Researcher: The target is a pyridoxamine 5'-phosphate oxidase N-terminal domain-containing protein from the TACK group.

Target sequence: MNPRTDRFLKSQDHCRLATIDDNGFPHCVPVGFWFSGSLIYIPTNSKSVKARNLRRNKKCCVIVDLYKGGKGRGVMLQGTGKLAVGKEFLHAKNVVEQSTGWKLDRWEVGLARKDRVDTMILFKPTK

Starting minibinder: DEEVLRRAKAELVASDPDEVAYRFEHRGRPVFLQIKLDKDGRASAARIPIPDDDPPFAEILLRAGRVARENAEGMTEEDVVVLVARELLRH

Structure prediction before any mutation:
Amino acid sequence: MNPRTDRFLKSQDHCRLATIDDNGFPHCVPVGFWFSGSLIYIPTNSKSVKARNLRRNKKCCVIVDLYKGGKGRGVMLQGTGKLAVGKEFLHAKNVVEQSTGWKLDRWEVGLARKDRVDTMILFKPTK
Amino acid sequence: DEEVLRRAKAELVASDPDEVAYRFEHRGRPVFLQIKLDKDGRASAARIPIPDDDPPFAEILLRAGRVARENAEGMTEEDVVVLVARELLRH
Repeated sequence: MNPRTDRFLKSQDHCRLATIDDNGFPHCVPVGFWFSGSLIYIPTNSKSVKARNLRRNKKCCVIVDLYKGGKGRGVMLQGTGKLAVGKEFLHAKNVVEQSTGWKLDRWEVGLARKDRVDTMILFKPTK
Repeated sequence: DEEVLRRAKAELVASDPDEVAYRFEHRGRPVFLQIKLDKDGRASAARIPIPDDDPPFAEILLRAGRVARENAEGMTEEDVVVLVARELLRH
């Protein structure tokens, strides 16, 4: 990945993730993300539609775009999304917290279990 | 600005020397704002976590999060909270 794209990805924390549903249709939603060490980390719940889609088909696409002052920029990445759960989730969470300095679990107080982040999508760009 | 904070139901929910978190309520759902603080108590970064469900709600939070990220640096903590509260109340 070239240095300009790397800097752009590191500067953003929201993107859109397209996954493939069980009928072959795209499912595209906004997500938070962090770029670190050539992977894109996307926190999610294991029962979300995107998580179910990725269990069936790891192929997916991320678009990171910015429109400001009438001017647009974007990066589209194709690749695979692996679900990190349990111990693998905790490891991925620690990687993100150490690389960004943000505490990821402080915001879940009062959330129902189905809304809590328990899974990390590890997106690997492949082109 | 006290009215805006009251309408958005802004509440401090976590506080460390270099990071605070606020909870708002919007459309019956919690919204969280994280703010990094420098040594002078000024914001150096801000973000709003995006929930998994309800894509229209997630779009609102994406917009509010972008406003916070793009404008928070150098503001007081209260100014960032008011900025986000105003963005949420527009939707």

Modeller: Every structure and effect on binding here is a computed prediction, presumably a reasonable guess, and none is a measurement.

Researcher: The first round is P49L/P51D/F57R in the binder. Loop residue P49 rests against target W107, while nearby P51 and F57 in helix 2 have no lasting partner. What happens?

Modeller: The variant is more likely to bind, by the model, and becomes the template for further substitutions. L49 touches target P43 as well as W107. D51 hydrogen-bonds to target T44 and the N45 backbone and forms a salt bridge with K50. R57 finds no steady partner. An acid suited to this polar, positive patch may explain the gain, though no substitution is isolated.

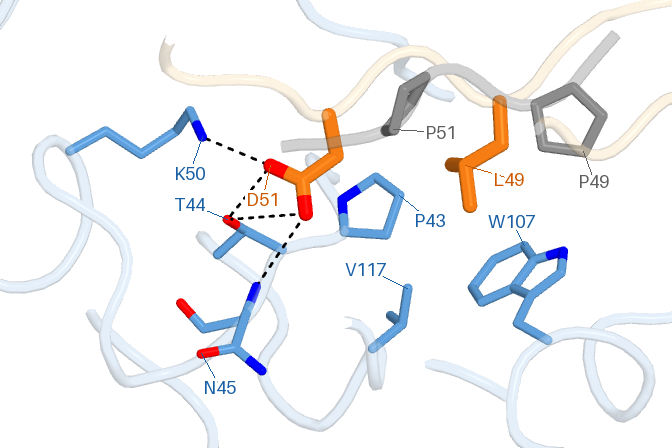
P51D and P49L near target P43, T44, N45, K50 and W107, with old side chains gray, new ones orange and target residues blue. Only one of the repeated predictions is pictured each time, with dashes for its possible hydrogen bonds; the text counts only contacts that most of the models share.

Researcher: In that loop, I50 touches target H14, P30 and V31, and its backbone hydrogen-bonds to that of G32. What about I50K?

Modeller: Binding is predicted to be less likely, so I50 stays. K50 of the binder holds none of those contacts. A flexible, charged side chain probably suits this largely nonpolar spot poorly and unsettles the backbone pairing.

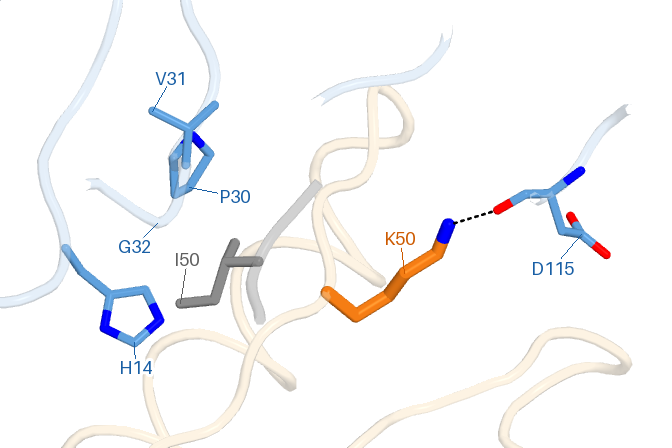
I50K with target H14, P30, V31 and G32.

Researcher: Next is A46Q/A58F/L62A. A46 in strand 4 grazes target D13 and W102. In helix 2, A58 and L62 meet target P30, and L62 also meets H14.

Modeller: By the model, this is far less likely to bind, and it is dropped. Q46 remains peripheral, F58 still meets target P30, and A62 loses its contacts. Crowding at 58 or lost nonpolar cover at 62 could be responsible.

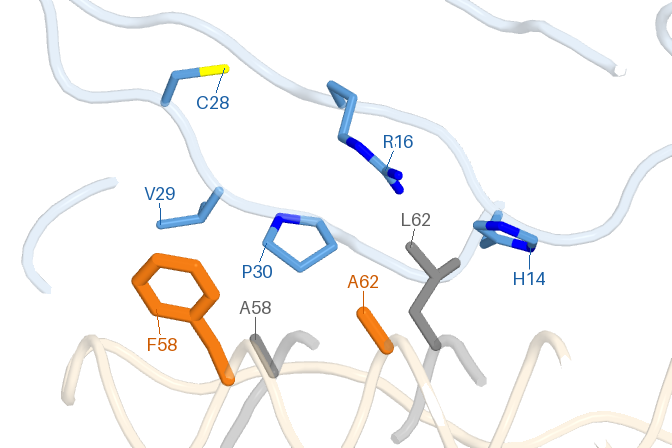
A58F and L62A with target H14, R16 and P30.

Researcher: And E19R/P30F/Q34R? E19 in strand 2 and Q34 in strand 3 both touch target W102 and hydrogen-bond to the K103 backbone. Binder P30, in strand 3, lies against target L111 and D115.

Modeller: The template stays, as the model makes binding far less likely. R19 bonds to the target G101 backbone, F30 touches target G110 and L111, and R34 touches W102 and W107. Binder D16 and D18 lose target K103, so the added positive charge may be unwelcome near that lysine.

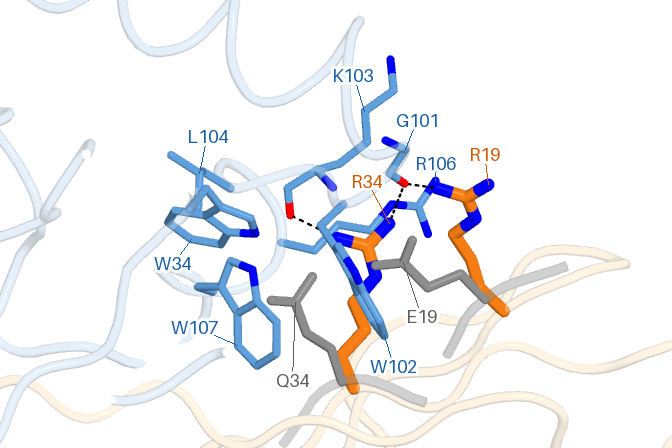
Q34R and E19R with target G101, W102, K103 and W107.

Researcher: Q34L/L62M/V67R changes that same glutamine, the leucine against target H14 and P30, and a helix 2 valine with no stable contact. How does it fare?

Modeller: It is about as likely to bind, by the model, and is not kept. L34 trades the hydrogen bond for contact with target W107, keeping W102. M62 meets target H14 and R16, while R67 stays unengaged. Gains and losses may cancel.

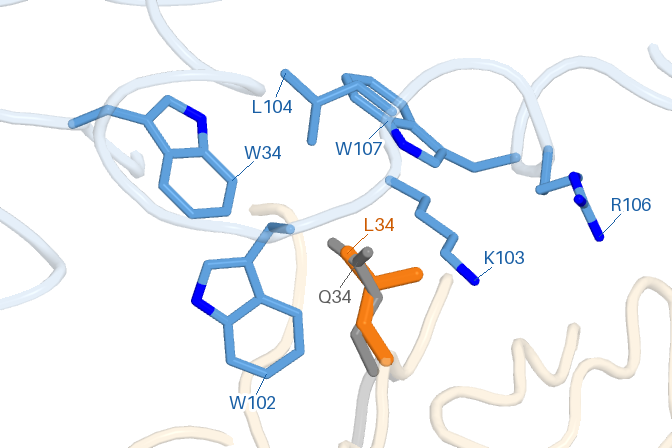
Q34L with target W102, K103 and W107.

Researcher: F32 in strand 3 sits against target W107 and L111. What does F32P do?

Modeller: It makes the design far more likely to bind, by the model, and enters the template. P32 keeps only target W107. Elsewhere, binder V13, Q34 and K36 gain target V109, R106 and the T100 backbone, respectively, while binder E19 loses some contacts. The small, rigid ring may let the sheet settle differently, but its own contacts don't explain so large a gain.

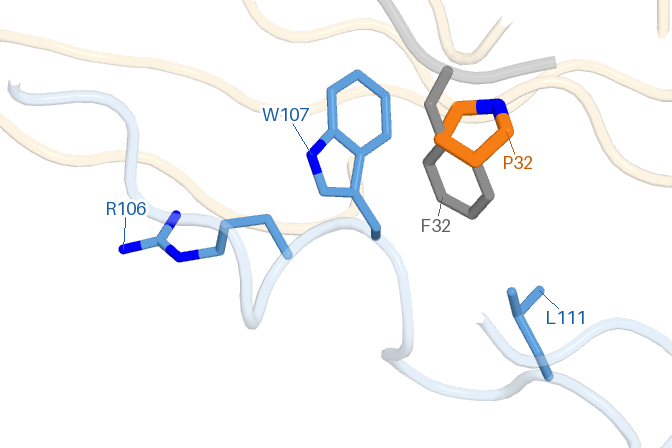
F32P with target R106, W107 and L111.

Researcher: Then comes E19Q/Q34G/R66I. E19 now touches target K103. Q34 contacts target W102, R106 and W107, with hydrogen bonds to W107 and the K103 backbone. R66 in helix 2 hydrogen-bonds to target H14.

Modeller: Binding is more likely in the prediction, and all three carry forward. Q19 bonds to the target backbone at G101 and K103 and leans on W102. G34 only skims the tryptophans, and I66 rests on target H14. Binder A21 and R23 now reach target W107. Removing the side chain at 34 may make room for them, though the credit cannot be divided.

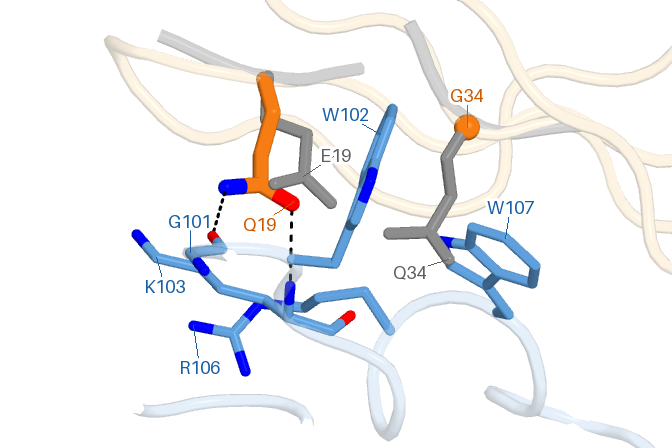
E19Q and Q34G with target G101, W102, K103, R106 and W107.

Researcher: What about Q19L/A21L/A58L? Q19 makes those backbone bonds, A21 in the same strand touches target R106 and W107, and A58 touches target P30.

Modeller: This variant is far less likely to bind, by the model, and is set aside. The leucines keep the same packing partners, but L19 cannot make the amide's hydrogen bonds, and binder R23 loses target W107 and L111. Lost bonds and extra bulk at the alanine sites are both plausible causes.

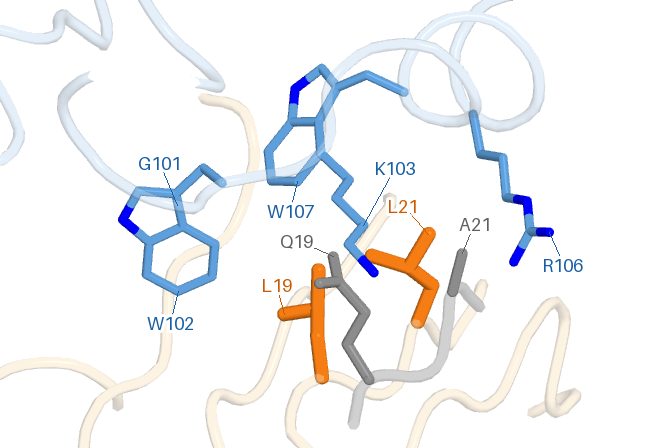
Q19L and A21L with target W102, K103, R106 and W107.

Researcher: In P32F/D51F/I66R, P32 starts against target W107, D51 is bonded to target T44 and K50, and I66 touches target H14. The result?

Modeller: Less likely to bind, by the model, so the template holds. F32 adds target L111. F51 spreads over target T44, D115, R116 and V117, with a backbone hydrogen bond to K50 replacing the salt bridge. R66 pairs with target D65 but approaches the like-charged R16. Undoing the favorable proline probably contributes, and the charge changes may too.

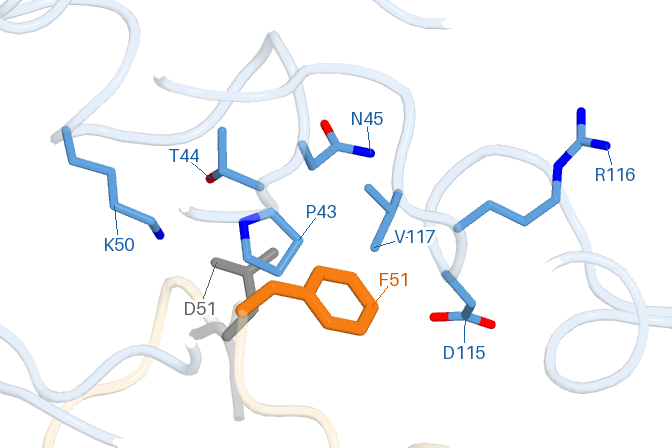
D51F with target T44, K50, D115, R116 and V117.

Researcher: K36 in strand 3 lies along target W102 and hydrogen-bonds to the T100 backbone. How does K36L compare?

Modeller: The model rates it less likely to bind, and lysine stays. L36 keeps target W102 but lacks the hydrogen bond, and binder D16 loses target K103. Lysine seems to suit the site because its carbon chain covers the ring while its amine reaches a carbonyl.

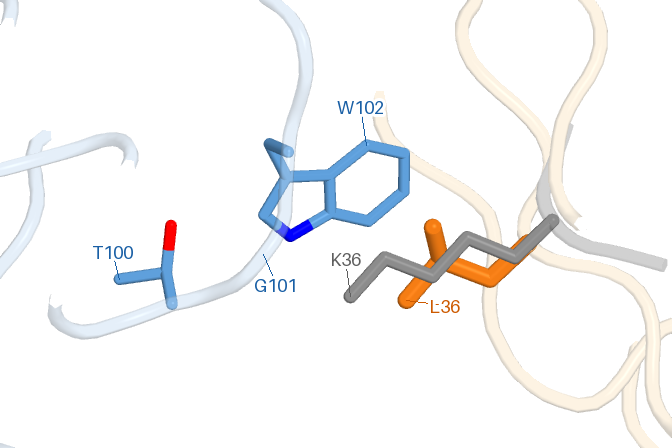
K36L with target T100, G101 and W102.

Researcher: And D52A, where the loop aspartate only brushes target V29 and K50?

Modeller: The predicted chance of binding is essentially unchanged, and the template keeps D52. A52 brushes the same residues, suggesting that this carboxylate adds little.

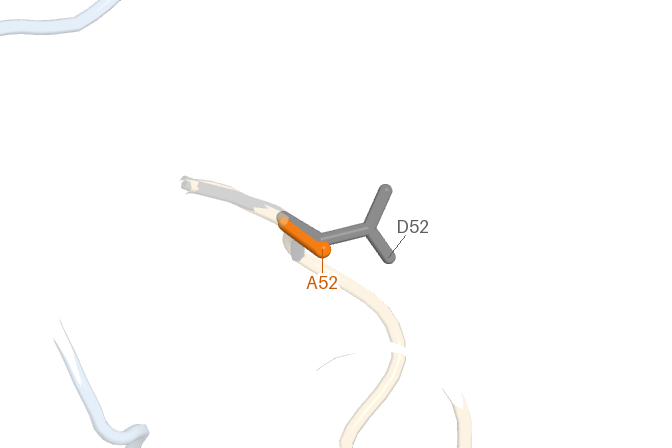
D52A, with no target residue close enough to draw.

Researcher: R23L/D51Q/D52E alters that aspartate, its neighbor bonded to target T44 and K50, and R23 in strand 2. The arginine touches target L111 and hydrogen-bonds to the W107 and V109 backbones.

Modeller: Binding becomes far less likely, by the model, and nothing is kept. The variant cannot be placed reliably on the target, so its contacts are unknown. Leucine cannot make arginine's side-chain bonds and glutamine cannot form a salt bridge, so separate anchors may be failing together.

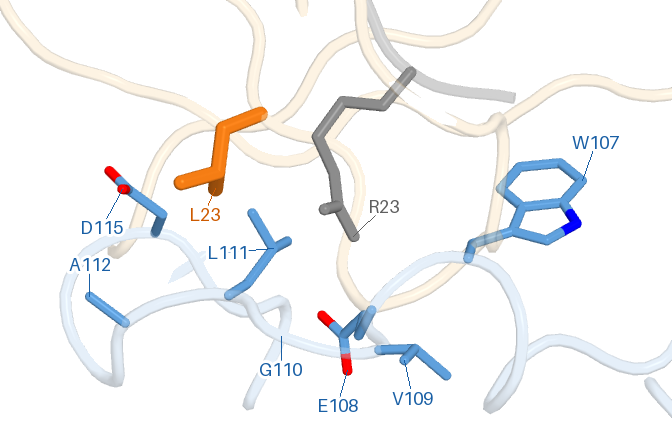
R23L, with the variant laid onto the earlier design's pose, near target W107, V109 and L111.

Researcher: E59 in helix 2 forms a salt bridge with target R16 and touches P30. What follows from E59D?

Modeller: The design is about equally likely to bind, by the model, and E59 remains. The shorter D59 loses the bridge and hardly reaches target P30. That ion pair may be worth little, as often happens when water competes for the charges.

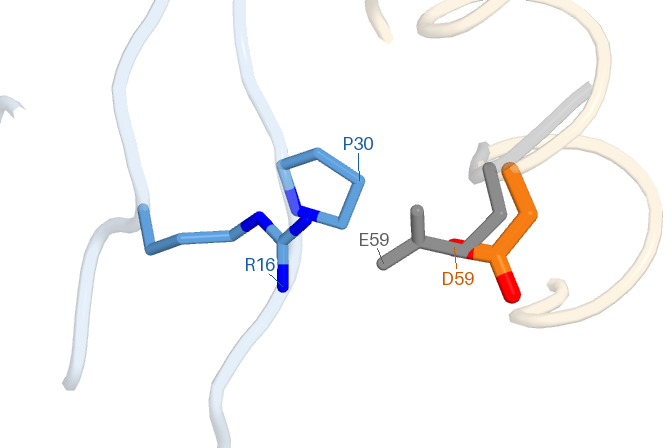
E59D with target R16 and P30.

Researcher: I35 in strand 3 has only a glancing contact with target W102. What about I35K?

Modeller: It is predicted to be far less likely to bind, and is discarded. K35 has no steady target partner, while binder A14 and D16 lose target R106, and D16 also loses K103. Direct contacts at 35 don't explain this. The isoleucine may support the binder's own core, where a charge would be costly.

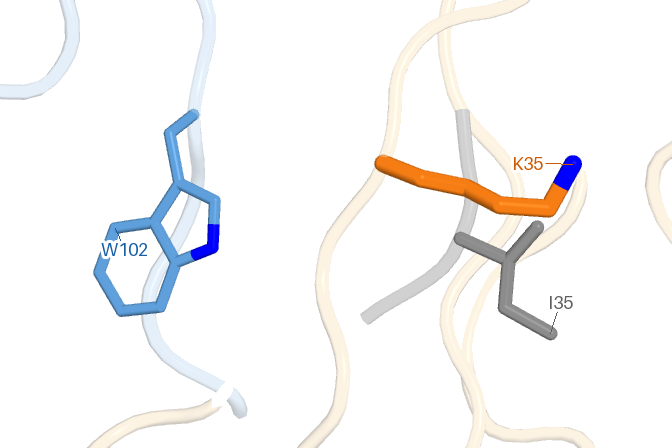
I35K beside target W102.

Researcher: L62V shortens the helix residue lying against target H14 and P30. What changes?

Modeller: Binding is about as likely as before, by the model, so L62 stays. V62 retains both partners, suggesting that a smaller branched side chain covers this patch adequately.

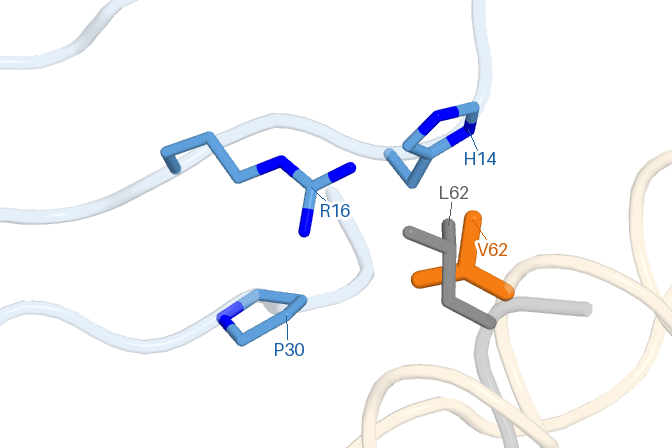
L62V with target H14, R16 and P30.

Researcher: And E59Q, which neutralizes the glutamate paired with target R16?

Modeller: The model finds binding neither more nor less likely, and the template stands. Q59 makes only faint contact with target R16 and P30. Together with E59D, this suggests the salt bridge is dispensable.

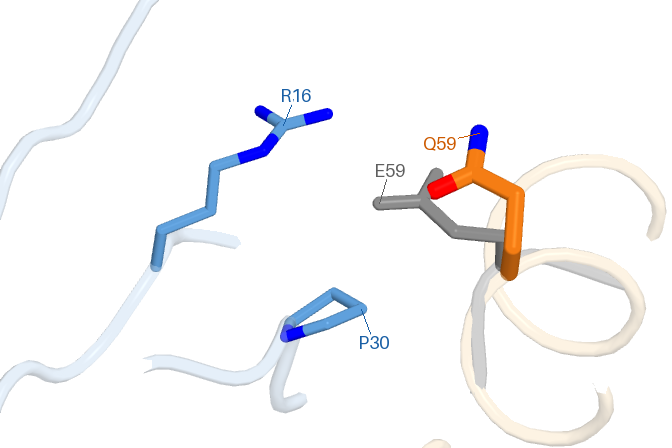
E59Q with target R16 and P30.

Researcher: How about P32F/L62M/E73P? P32 touches target W107, L62 touches target H14 and P30, and loop residue E73 has no regular partner.

Modeller: That combination is less likely to bind, by the model, and is not adopted. F32 adds target E108 and R116, M62 adds target R16, and P73 stays unengaged. Binder R23 loses its hold on target W107, V109 and L111. Given the earlier F32P result, phenylalanine is the leading suspect, perhaps shifting the sheet against the target.

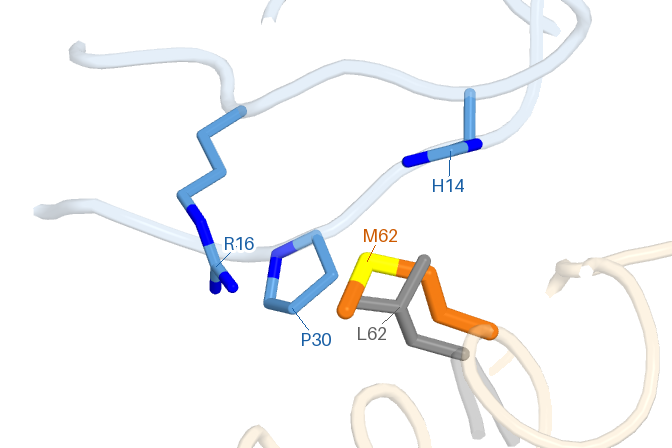
L62M with target H14, R16 and P30.

Researcher: Q19E/D51F/L62M replaces the amide bonded to target G101 and K103, the acid bonded to target T44 and K50, and that same leucine. How does it do?

Modeller: By the model it is less likely to bind, leaving the template unchanged. E19 keeps the target K103 bond and gains one to W107 but loses G101. F51 again exchanges the salt bridge for broader contact, and M62 adds target R16. Since M62 also appears in a neutral round, 19 and 51 are likelier causes, though neither is isolated.

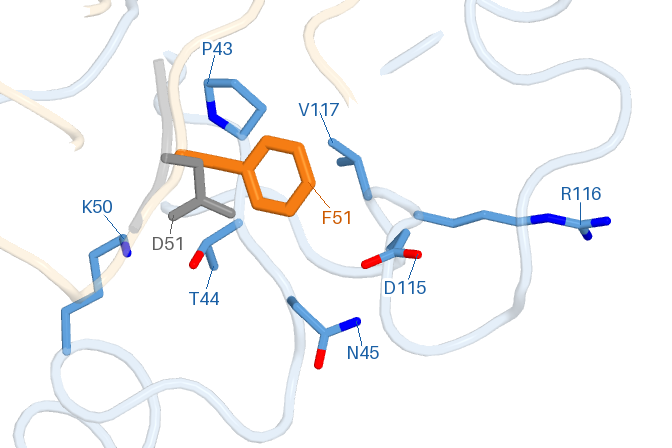
D51F with target T44, N45, K50, D115, R116 and V117.

Researcher: Which design is best overall?

Modeller: The one carrying E19Q/F32P/Q34G/P49L/P51D/F57R/R66I. It is far more likely to bind than the start, by the model, and its interface is predicted with confidence.

Final sequence: DEEVLRRAKAELVASDPDQVAYRFEHRGRPVPLGIKLDKDGRASAARILIDDDDPPRAEILLRAGIVARENAEGMTEEDVVVLVARELLRH

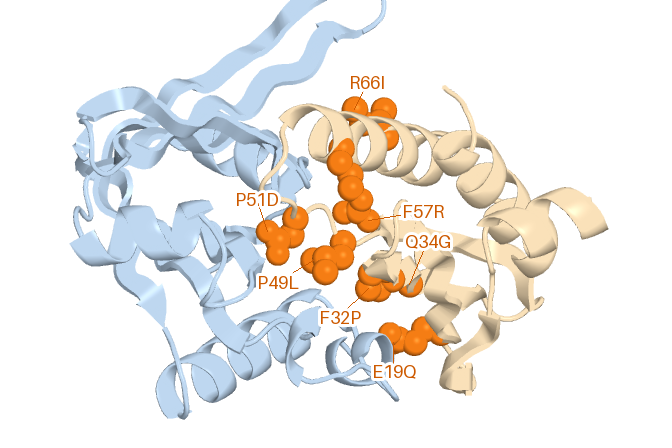
The final complex, with the target pale blue, the binder pale orange and side chains that differ from the start as orange spheres.

Researcher: What does this target want from a binder?

Modeller: Around target W102 and W107, the predictions favor a sheet with compact residues, flanked by side chains that hydrogen-bond to the target backbone. Binder P32 and K36 have support from single substitutions. The case for Q19, A21, R23 and G34 rests on combined ones.

In the binder loop, they favor nonpolar I50 against target P30 and V31 and, less certainly, an acid at 51 facing target T44 and K50. Helix 2 does well with a small residue at 58 and leucine or valine at 62, while 52 and 59 tolerate losing their charge.

The predictions argue against lysine at binder positions 35 or 50, phenylalanine at 32 and leucine at 36. More tentatively, they disfavor bulk at 21 and 58, arginine at 19 and 34, and giving up the polar bonds at 19, 23 or 51 for nonpolar contact.